Student: The target is a STAS-like domain-containing protein from Neisseriales, possibly just one domain of it.
Its sequence: MKMISIAKDFTDTPAGRFGDYSGSKFRDSLLIPALQDNDTVTVDLSDVIGFGSSFLEEAFGGLIRGGFTEDELKKSLKITGGLSVYTSRIWQYISDAERRRRA
The starting nanobody: QVQLQESGGGLVQAGGSLRLSCAASGRTLSKYSFGWFRQAPGTEREFVAAIRWETLVTYYADSVKGRFTISIDKAKNTVYLQMNSLKPEDTAVYYCAANGGFKFRRRMKYWGQGTQVTVSS

Computed backbone of the complex, before any changes:
């Protein structure tokens, strides 16, 4: 089991799709390596000022584009902390990306 | 259960090209990721490239990016490694490997026997 704190392990001010503190940087530098090395990964949203849709969609919907499937992520990815609306958006972005991959 | 058999190794001059093949057999190949690893004498086995059967998404080691291309021919159940611009440091035994899901960086479960690639200067 692996824990990632976005605030502690990345930044408390994540923003956008591309750039130093962006969804693609978080995805590629922390999230994908953790998912490949561990059976489960928990991402803790606590202590982040807020999450934009571009950051969340690129980081988590981008997992599907990066080679994962939604069924695998349901088993291996857990989201904790922060507002529950962010957890719901994360899973919606994953589902939307999966639907686009299958279309 | 996946069985893997490599072919296509050989001797080639630096700057040349070679294509390795990995014949895969087994049930439900679409659930697997496939990769190429290599090992030179006196070194640890190292990751070269990986591909997910279902999505065709690829990953490469930095040392081979732009020179090597991994691909799948699903009709032939075959994974390929096209190696271009070969260098003497690419000399190694190349292994095809497979694992369930998208976990290719650590422990692959199924391995072929390997094929020798020798790049002369």
């Amino acid at each position: 089991m692996k824990m990632i704190s976005i605030a502690k392990d990345f930044t408390d001010t994540p923003a956008g799709r591309f750039g130093d503190y962006s969804g693609s940087k978080f995805r590629d530098s922390l999230l994908i390596p953790a998912l490949q090395d561990n059976d489960t990964v928990t991402v803790d949203l606590s202590d982040v000022i807020g999450f934009g849709s571009s950051f969340l969609e690129e980081a988590f919907g981008g997992l599907i584009r990066g080679g994962f499937t939604e069924d695998e992520l349901k088993k291996s990815l857990k989201i904790t902390g922060g507002l529950s609306v962010y957890t719901s958006r994360i899973w919606q972005y994953i589902s939307d990306a999966e639907r686009r991959r299958r279309a | 259960q996946v069985q893997l058999q490599e072919s296509g190794g050989g001797l080639v001059q630096a700057g040349g090209s070679l294509r390795l093949s990995c014949a895969a057999s087994g049930r439900t190949l679409s659930k697997y990721s496939f990769g190429w690893f290599r090992q030179a004498p006196g070194t640890e086995r190292e990751f070269v490239a990986a591909i997910r059967w279902e999505t065709l998404v690829t990953y490469y080691a930095d040392s081979v990016k732009g020179r090597f291309t991994i691909s799948i021919d699903k009709a032939k159940n075959t994974v390929y490694l096209q190696m271009n611009s070969l260098k003497p440091e690419d000399t190694a035994v190349y292994y095809c490997a497979a694992n369930g899901g998208f976990k290719f960086r650590r422990r692959m479960k199924y391995w072929g026997q390997g094929t020798q690639v020798t790049v002369s200067s």
Where is the site?

Tutor: The binder's CDR2 and CDR3 loops face the target's helix and loop around Leu35 to Asn38, the stretch from Gly66 to Glu72, and helical Arg101. Numbering is sequential along each chain, not an antibody scheme. Every structure and binding effect here is computed, not measured.

Student: Binder Thr55, in CDR2, rests against target Arg101. What does T55Y do?

Tutor: The mutant ranks better and becomes the parent sequence. Tyr55 stays against target Arg101 and hydrogen-bonds to target Arg102, so its longer reach probably helps. Elsewhere, binder Arg106 gains a hydrogen bond to the target's Asp37 backbone, while binder Glu54 loses its salt bridge and binder Arg105 its hydrogen bond.

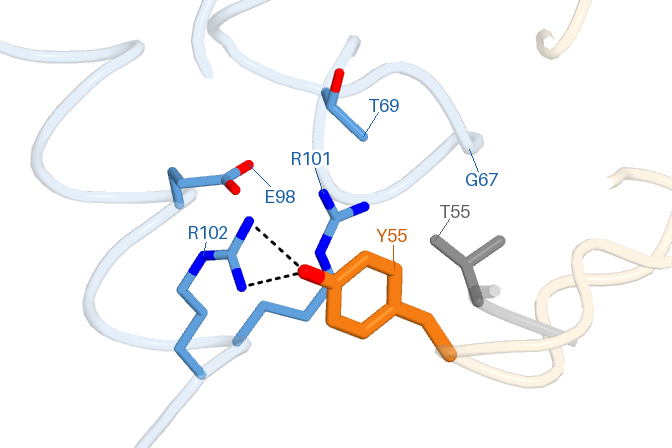
T55Y near target Arg101 and Arg102, with the old side chain gray, the new one orange and target residues blue. Dashes in these pictures mark polar contacts in a single prediction; the discussion ignores those that don't recur across predictions.

Student: In CDR3, Gly101 grazes target Glu72, while Phe102 covers target Gly66, Gly67 and Phe68 and makes a backbone hydrogen bond to Gln36. What about G101E with F102V?

Tutor: Computed binding drops sharply, and no reliable pose emerges. Glutamate might repel Glu72, or valine might be too short; the pair cannot separate these explanations.

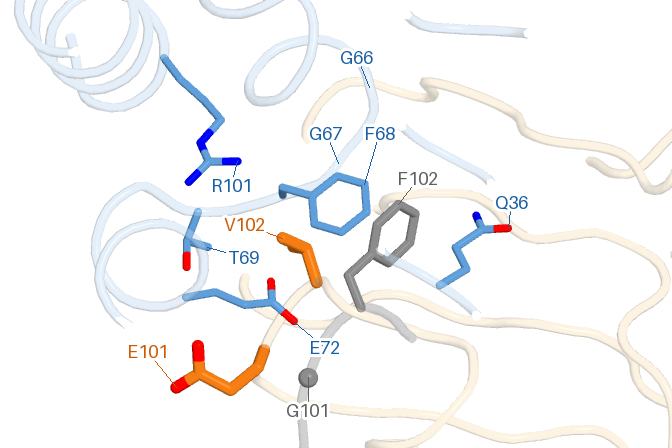
G101E and F102V near target Gly67, Phe68 and Glu72.

Student: Binder Tyr55 touches target Arg101 and Arg102. And Y55V?

Tutor: It ranks far worse, with no dependable placement. Losing the ring may matter, but similarly sized threonine had a pose, so size is not the whole explanation.

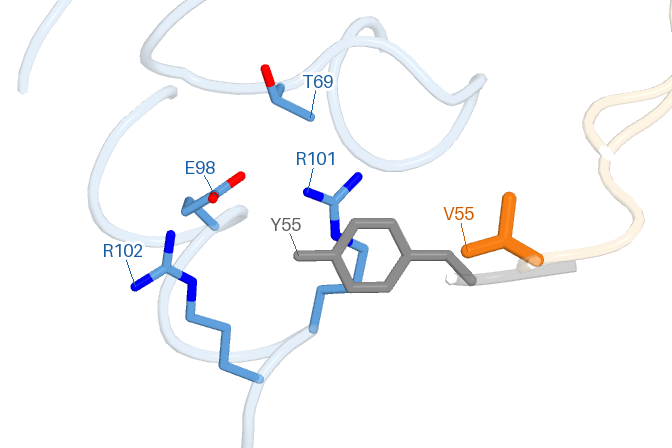
Y55V beside target Arg101 and Arg102.

Student: CDR2's Val57 lies against target Gly66 and Gly67. How does V57Q fare?

Tutor: The modelled interaction gets much weaker, and the pose is uncertain. Glycines expose their backbone, which may suit a compact nonpolar neighbour better than a long polar one.

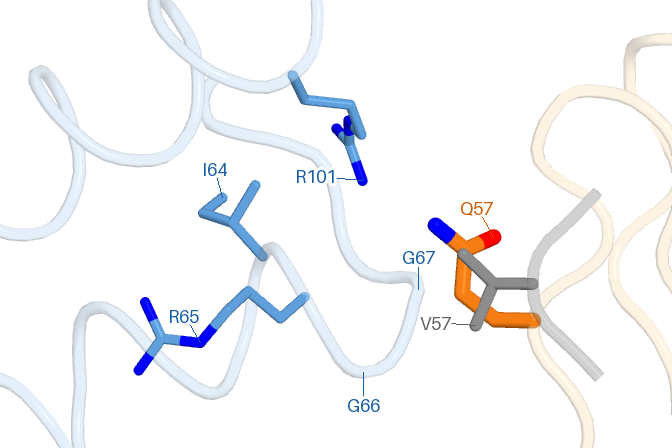
V57Q beside target Gly66 and Gly67.

Student: What if binder Phe102, over the target's Gly66 to Phe68 and bonded to Gln36, changes alone, as F102M?

Tutor: That is predicted to strengthen binding greatly, and it becomes the parent sequence. Met102 keeps Gly67 and Phe68, though not Gly66 or the Gln36 bond. Binder Tyr55 now hydrogen-bonds to target Arg101, binder Tyr59 reaches target Ile32, and binder Arg105 regains its bond to target Gln36. Flexible methionine may let both loops settle more closely.

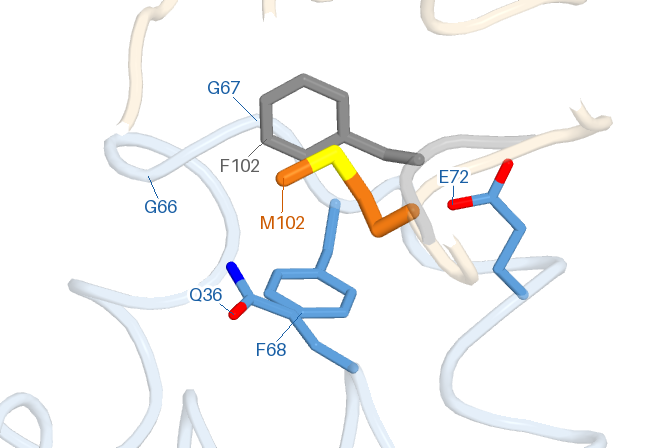
F102M beside target Gly67 and Phe68.

Student: CDR3's Lys103 hydrogen-bonds to the backbone of target Leu35 and Asn38. What happens with K103S?

Tutor: It is predicted to be strongly deleterious, leaving no trustworthy pose. Serine presumably cannot reach those backbone oxygens, and it lacks the positive charge.

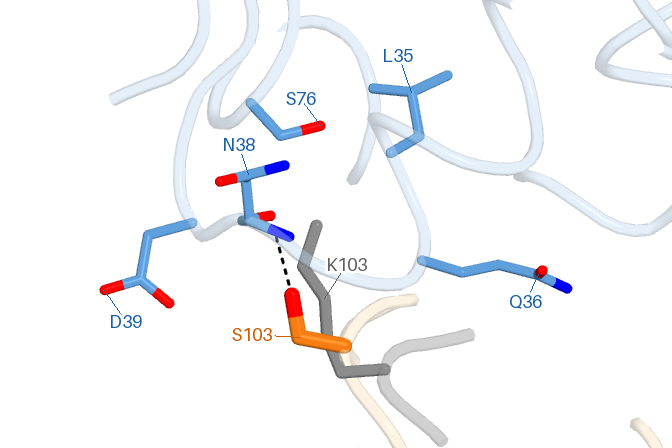
K103S near target Leu35 and Asn38.

Student: Binder Arg105 hydrogen-bonds to target Gln36 and leans on both it and Asp37. What about R105Y?

Tutor: Computed binding goes down. Tyr105 still touches Gln36 but loses the hydrogen bond and Asp37, suggesting that a flexible cation suits this acidic edge better.

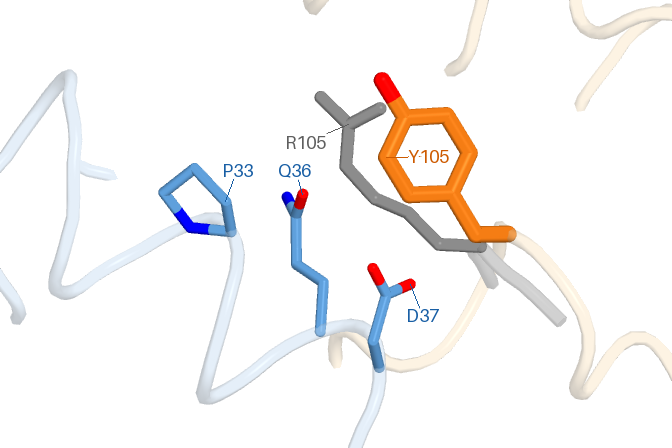
R105Y beside target Gln36 and Asp37.

Student: CDR2's Tyr59 touches target Ile32 and hydrogen-bonds to the Gly66 backbone. Suppose Y59N is combined with R105Q, at that same arginine?

Tutor: The mutant ranks far worse and cannot be placed reliably. Both side chains shorten, one losing a ring and the other a charge, so either could be responsible.

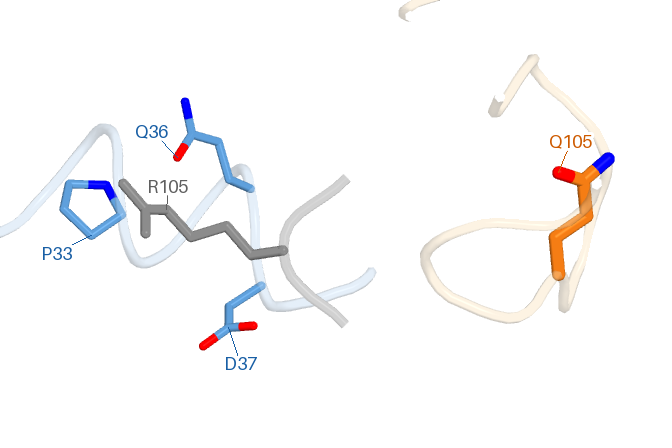
R105Q near target Gln36 and Asp37, with the mutant overlaid on the parent's pose.

Student: Binder Arg106, in CDR3, sits against target Asp37. What does R106T do?

Tutor: It is predicted to be neutral, so the parent sequence stays. Thr106 only brushes Asp37, implying that this contact contributes little here.

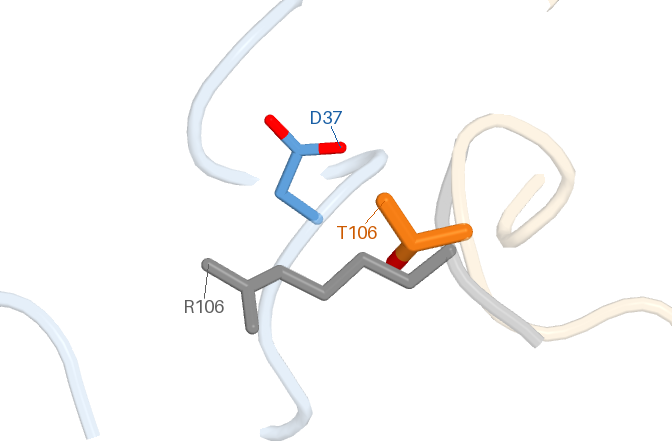
R106T beside target Asp37.

Student: Binder Tyr55 now lies against target Gly67, Thr69 and Arg101, hydrogen-bonding to the last. What if Y55F accompanies R105Y, at the arginine by target Gln36 and Asp37?

Tutor: Computed binding is about unchanged, and neither substitution is kept. Phe55 holds the same neighbours without the hydrogen bond, while Tyr105 touches only Gln36. Since R105Y alone ranks worse, Phe55 may compensate, and the hydroxyl at 55 looks dispensable.

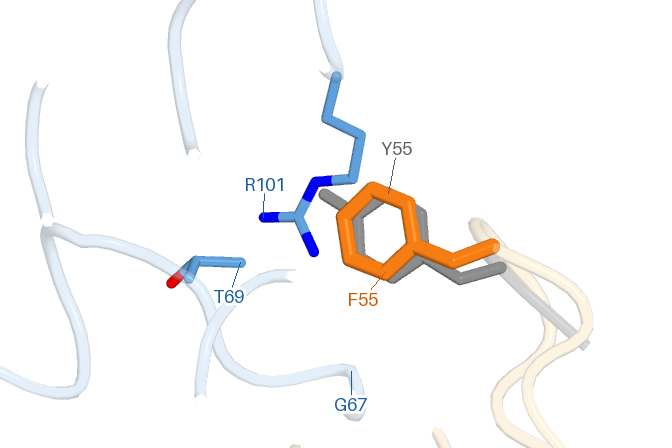
Y55F beside target Gly67, Thr69 and Arg101.

Student: CDR2's Arg52 forms a salt bridge with target Glu72 and a hydrogen bond to the Gly67 backbone. And R52I?

Tutor: The modelled interaction gets far weaker. Ile52 makes no lasting contact, and binder Val57 and Arg105 slip from target Gly67 and Asp37, respectively. Binder Met102 gains a backbone bond to target Glu72 and binder Lys103 touches target Asp39, but these apparently cannot replace arginine's polar grip.

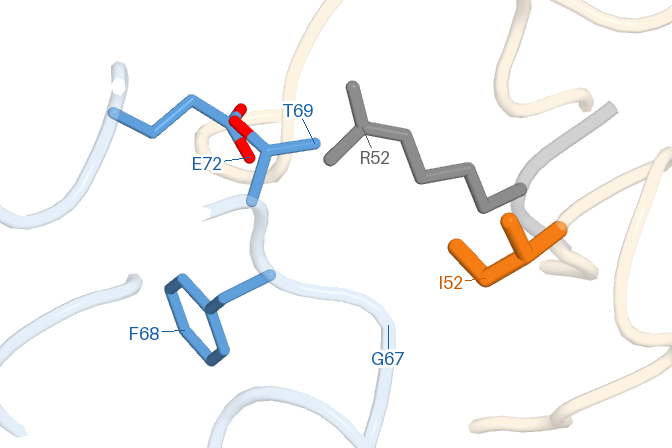
R52I near target Gly67 and Glu72.

Student: CDR3's Phe104 rests on target Gln36. How does F104S rank?

Tutor: Worse. Ser104 hydrogen-bonds to Gln36, while binder Lys103 trades its bond to the target's Asn38 backbone for contact with Asn38 and Asp39. The ring's broad surface seems worth more than the new bond.

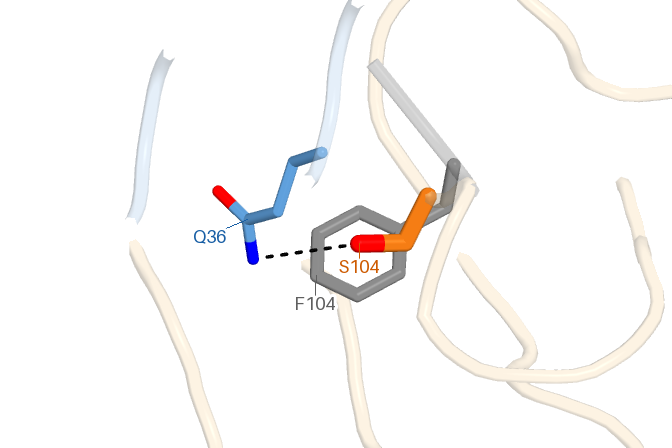
F104S beside target Gln36.

Student: Take binder Tyr59, which spans target Ile32 and the Gly66 backbone. What about Y59R?

Tutor: It is predicted to weaken binding severely, with no convincing pose. Arginine has length and can donate hydrogen bonds, but probably fits nonpolar Ile32 less well than a ring.

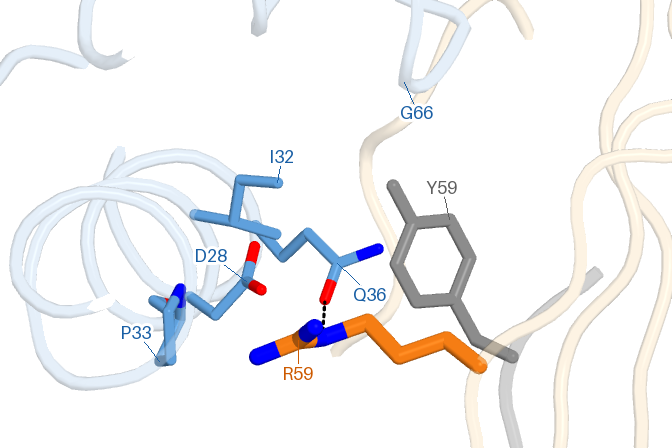
Y59R near target Ile32 and Gly66.

Student: And R52I together with R106K, changing the binder arginines at target Gly67 and Glu72, and at Asp37?

Tutor: Computed binding falls steeply. Ile52 touches Gly67 without polar bonds, Lys106 stays against Asp37, and binder Val57 and Arg105 lose the same contacts as with R52I alone. That substitution is probably enough to explain the drop.

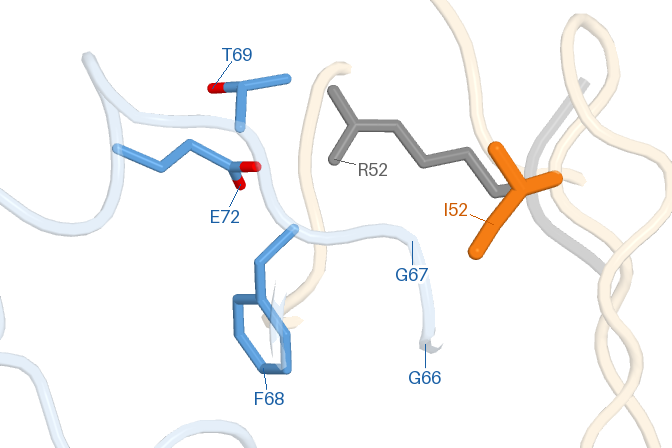
R52I near target Gly67 and Glu72.

Student: What does Y59S do to the binder's hold on target Ile32 and Gly66?

Tutor: This mutant ranks far worse, and its placement is unresolved. Serine keeps a hydroxyl, but likely needs tyrosine's ring to carry it to Gly66 and cover Ile32.

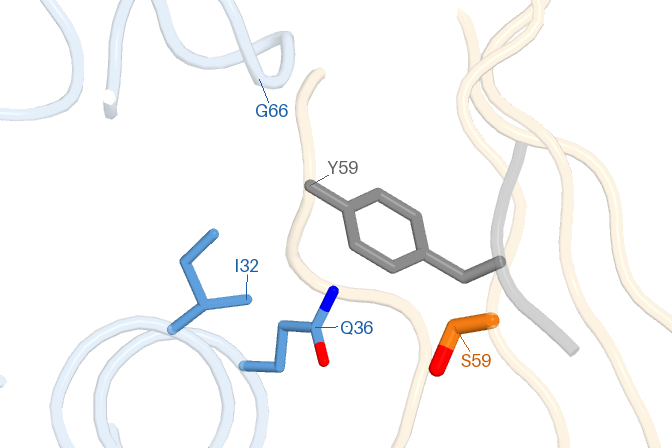
Y59S near target Ile32 and Gly66.

Student: Binder Lys103 bonds to the backbone of target Leu35 and Asn38, while CDR3's Arg107 has no stable target contact. What about K103R with R107G?

Tutor: The pair is predicted to be beneficial and becomes the parent sequence. Arg103 gives up those bonds, lies along target Gln36 to Asp39, and forms a salt bridge with Asp39. Binder Phe104 and Arg105 gain backbone-to-backbone hydrogen bonds with target Gln36. Gly107 stays clear of the target but might free the loop, so neither substitution gets sole credit.

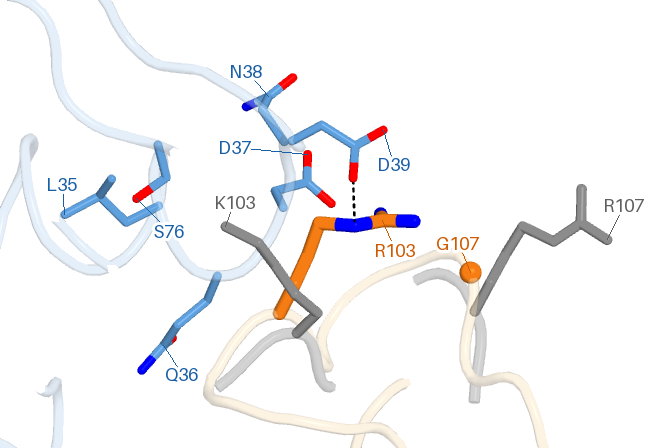
K103R and R107G, with target Gln36, Asp37, Asn38 and Asp39.

Student: Binder Met102 nestles against target Gly67 and Phe68. What happens with M102H?

Tutor: The modelled interaction gets much weaker, with no credible pose. A rigid polar ring probably suits this nonpolar spot poorly.

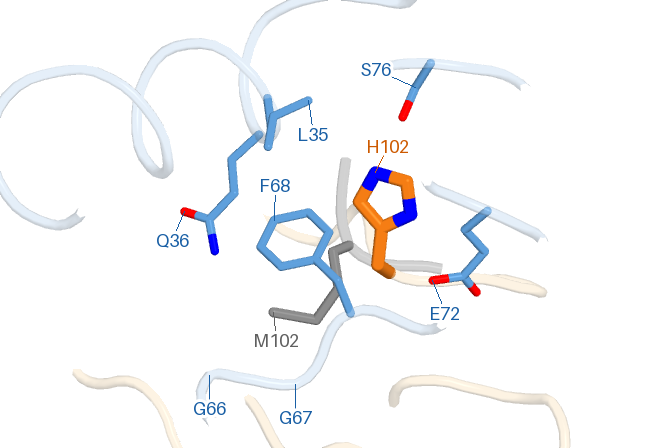
M102H near target Gly67 and Phe68.

Student: Binder Arg52 holds target Gly67 and Glu72, and binder Arg106 now has a salt bridge with target Asp37. How about R52L with R106Q?

Tutor: They are predicted to be strongly deleterious, and the pose is uncertain. Both remove a charge partner. Earlier mutants make position 52 the likelier cause, though neither change is isolated.

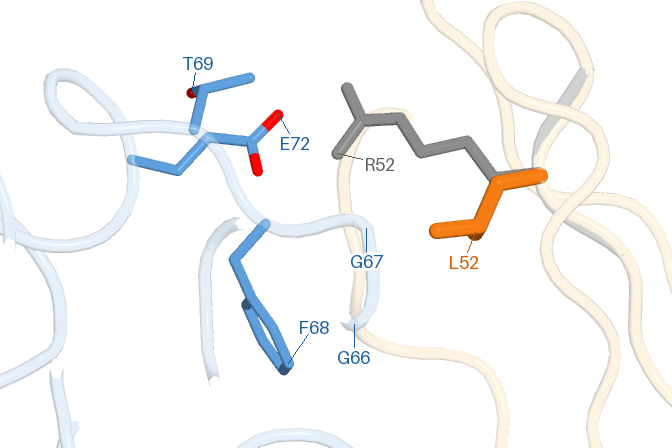
R52L near target Gly67 and Glu72, with the mutant overlaid on the parent's pose.

Student: Binder Phe104 lies on target Gln36, and their backbones are hydrogen-bonded. What does F104R do?

Tutor: Computed binding goes far down, without a reliable pose. Arginine could in principle keep the backbone bond, so the lost ring or added charge in an already cationic loop may be responsible.

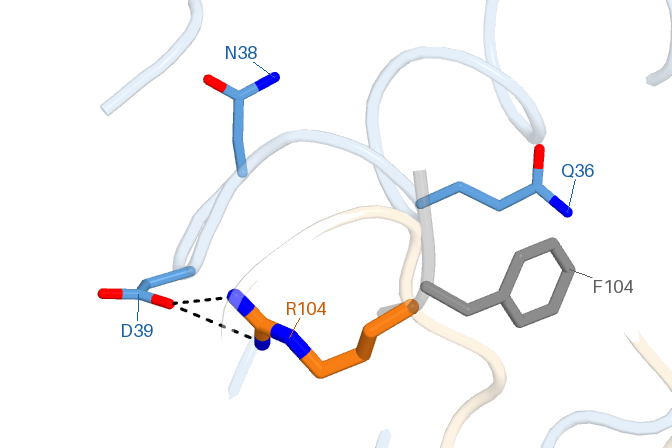
F104R near target Gln36, Asn38 and Asp39.

Student: Which design is best overall?

Tutor: The one carrying T55Y, F102M, K103R and R107G. It ranks far better than the start, and its interface is predicted with confidence.
Its sequence: QVQLQESGGGLVQAGGSLRLSCAASGRTLSKYSFGWFRQAPGTEREFVAAIRWEYLVTYYADSVKGRFTISIDKAKNTVYLQMNSLKPEDTAVYYCAANGGMRFRRGMKYWGQGTQVTVSS

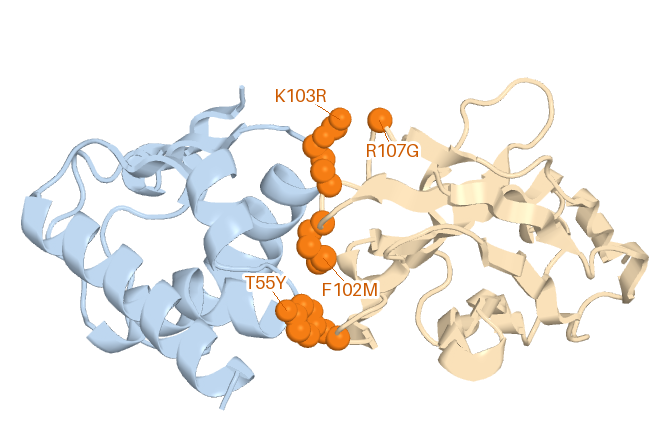
The final complex, with the target pale blue, the binder pale orange and side chains that differ from the start as orange spheres.

Student: So what does this target want from a binder?

Tutor: In CDR2, the predictions favor arginine at 52 for target Glu72 and the Gly67 backbone, an aromatic ring at 55 against target Arg101, compact valine at 57 over the target's glycines, and tyrosine at 59 spanning target Ile32 and Gly66.

In CDR3, they favor flexible, nonpolar methionine at 102 against target Gly67 and Phe68, a long cation at 103, phenylalanine at 104 on target Gln36, and arginine at 105 by target Gln36 and Asp37. The best design pairs arginine at 103 with glycine at 107, while 106 appears more tolerant.

They argue against aliphatic replacements at 52, valine at 55, glutamine at 57, histidine at 102, serine at 103, and giving up the rings at 59 and 104.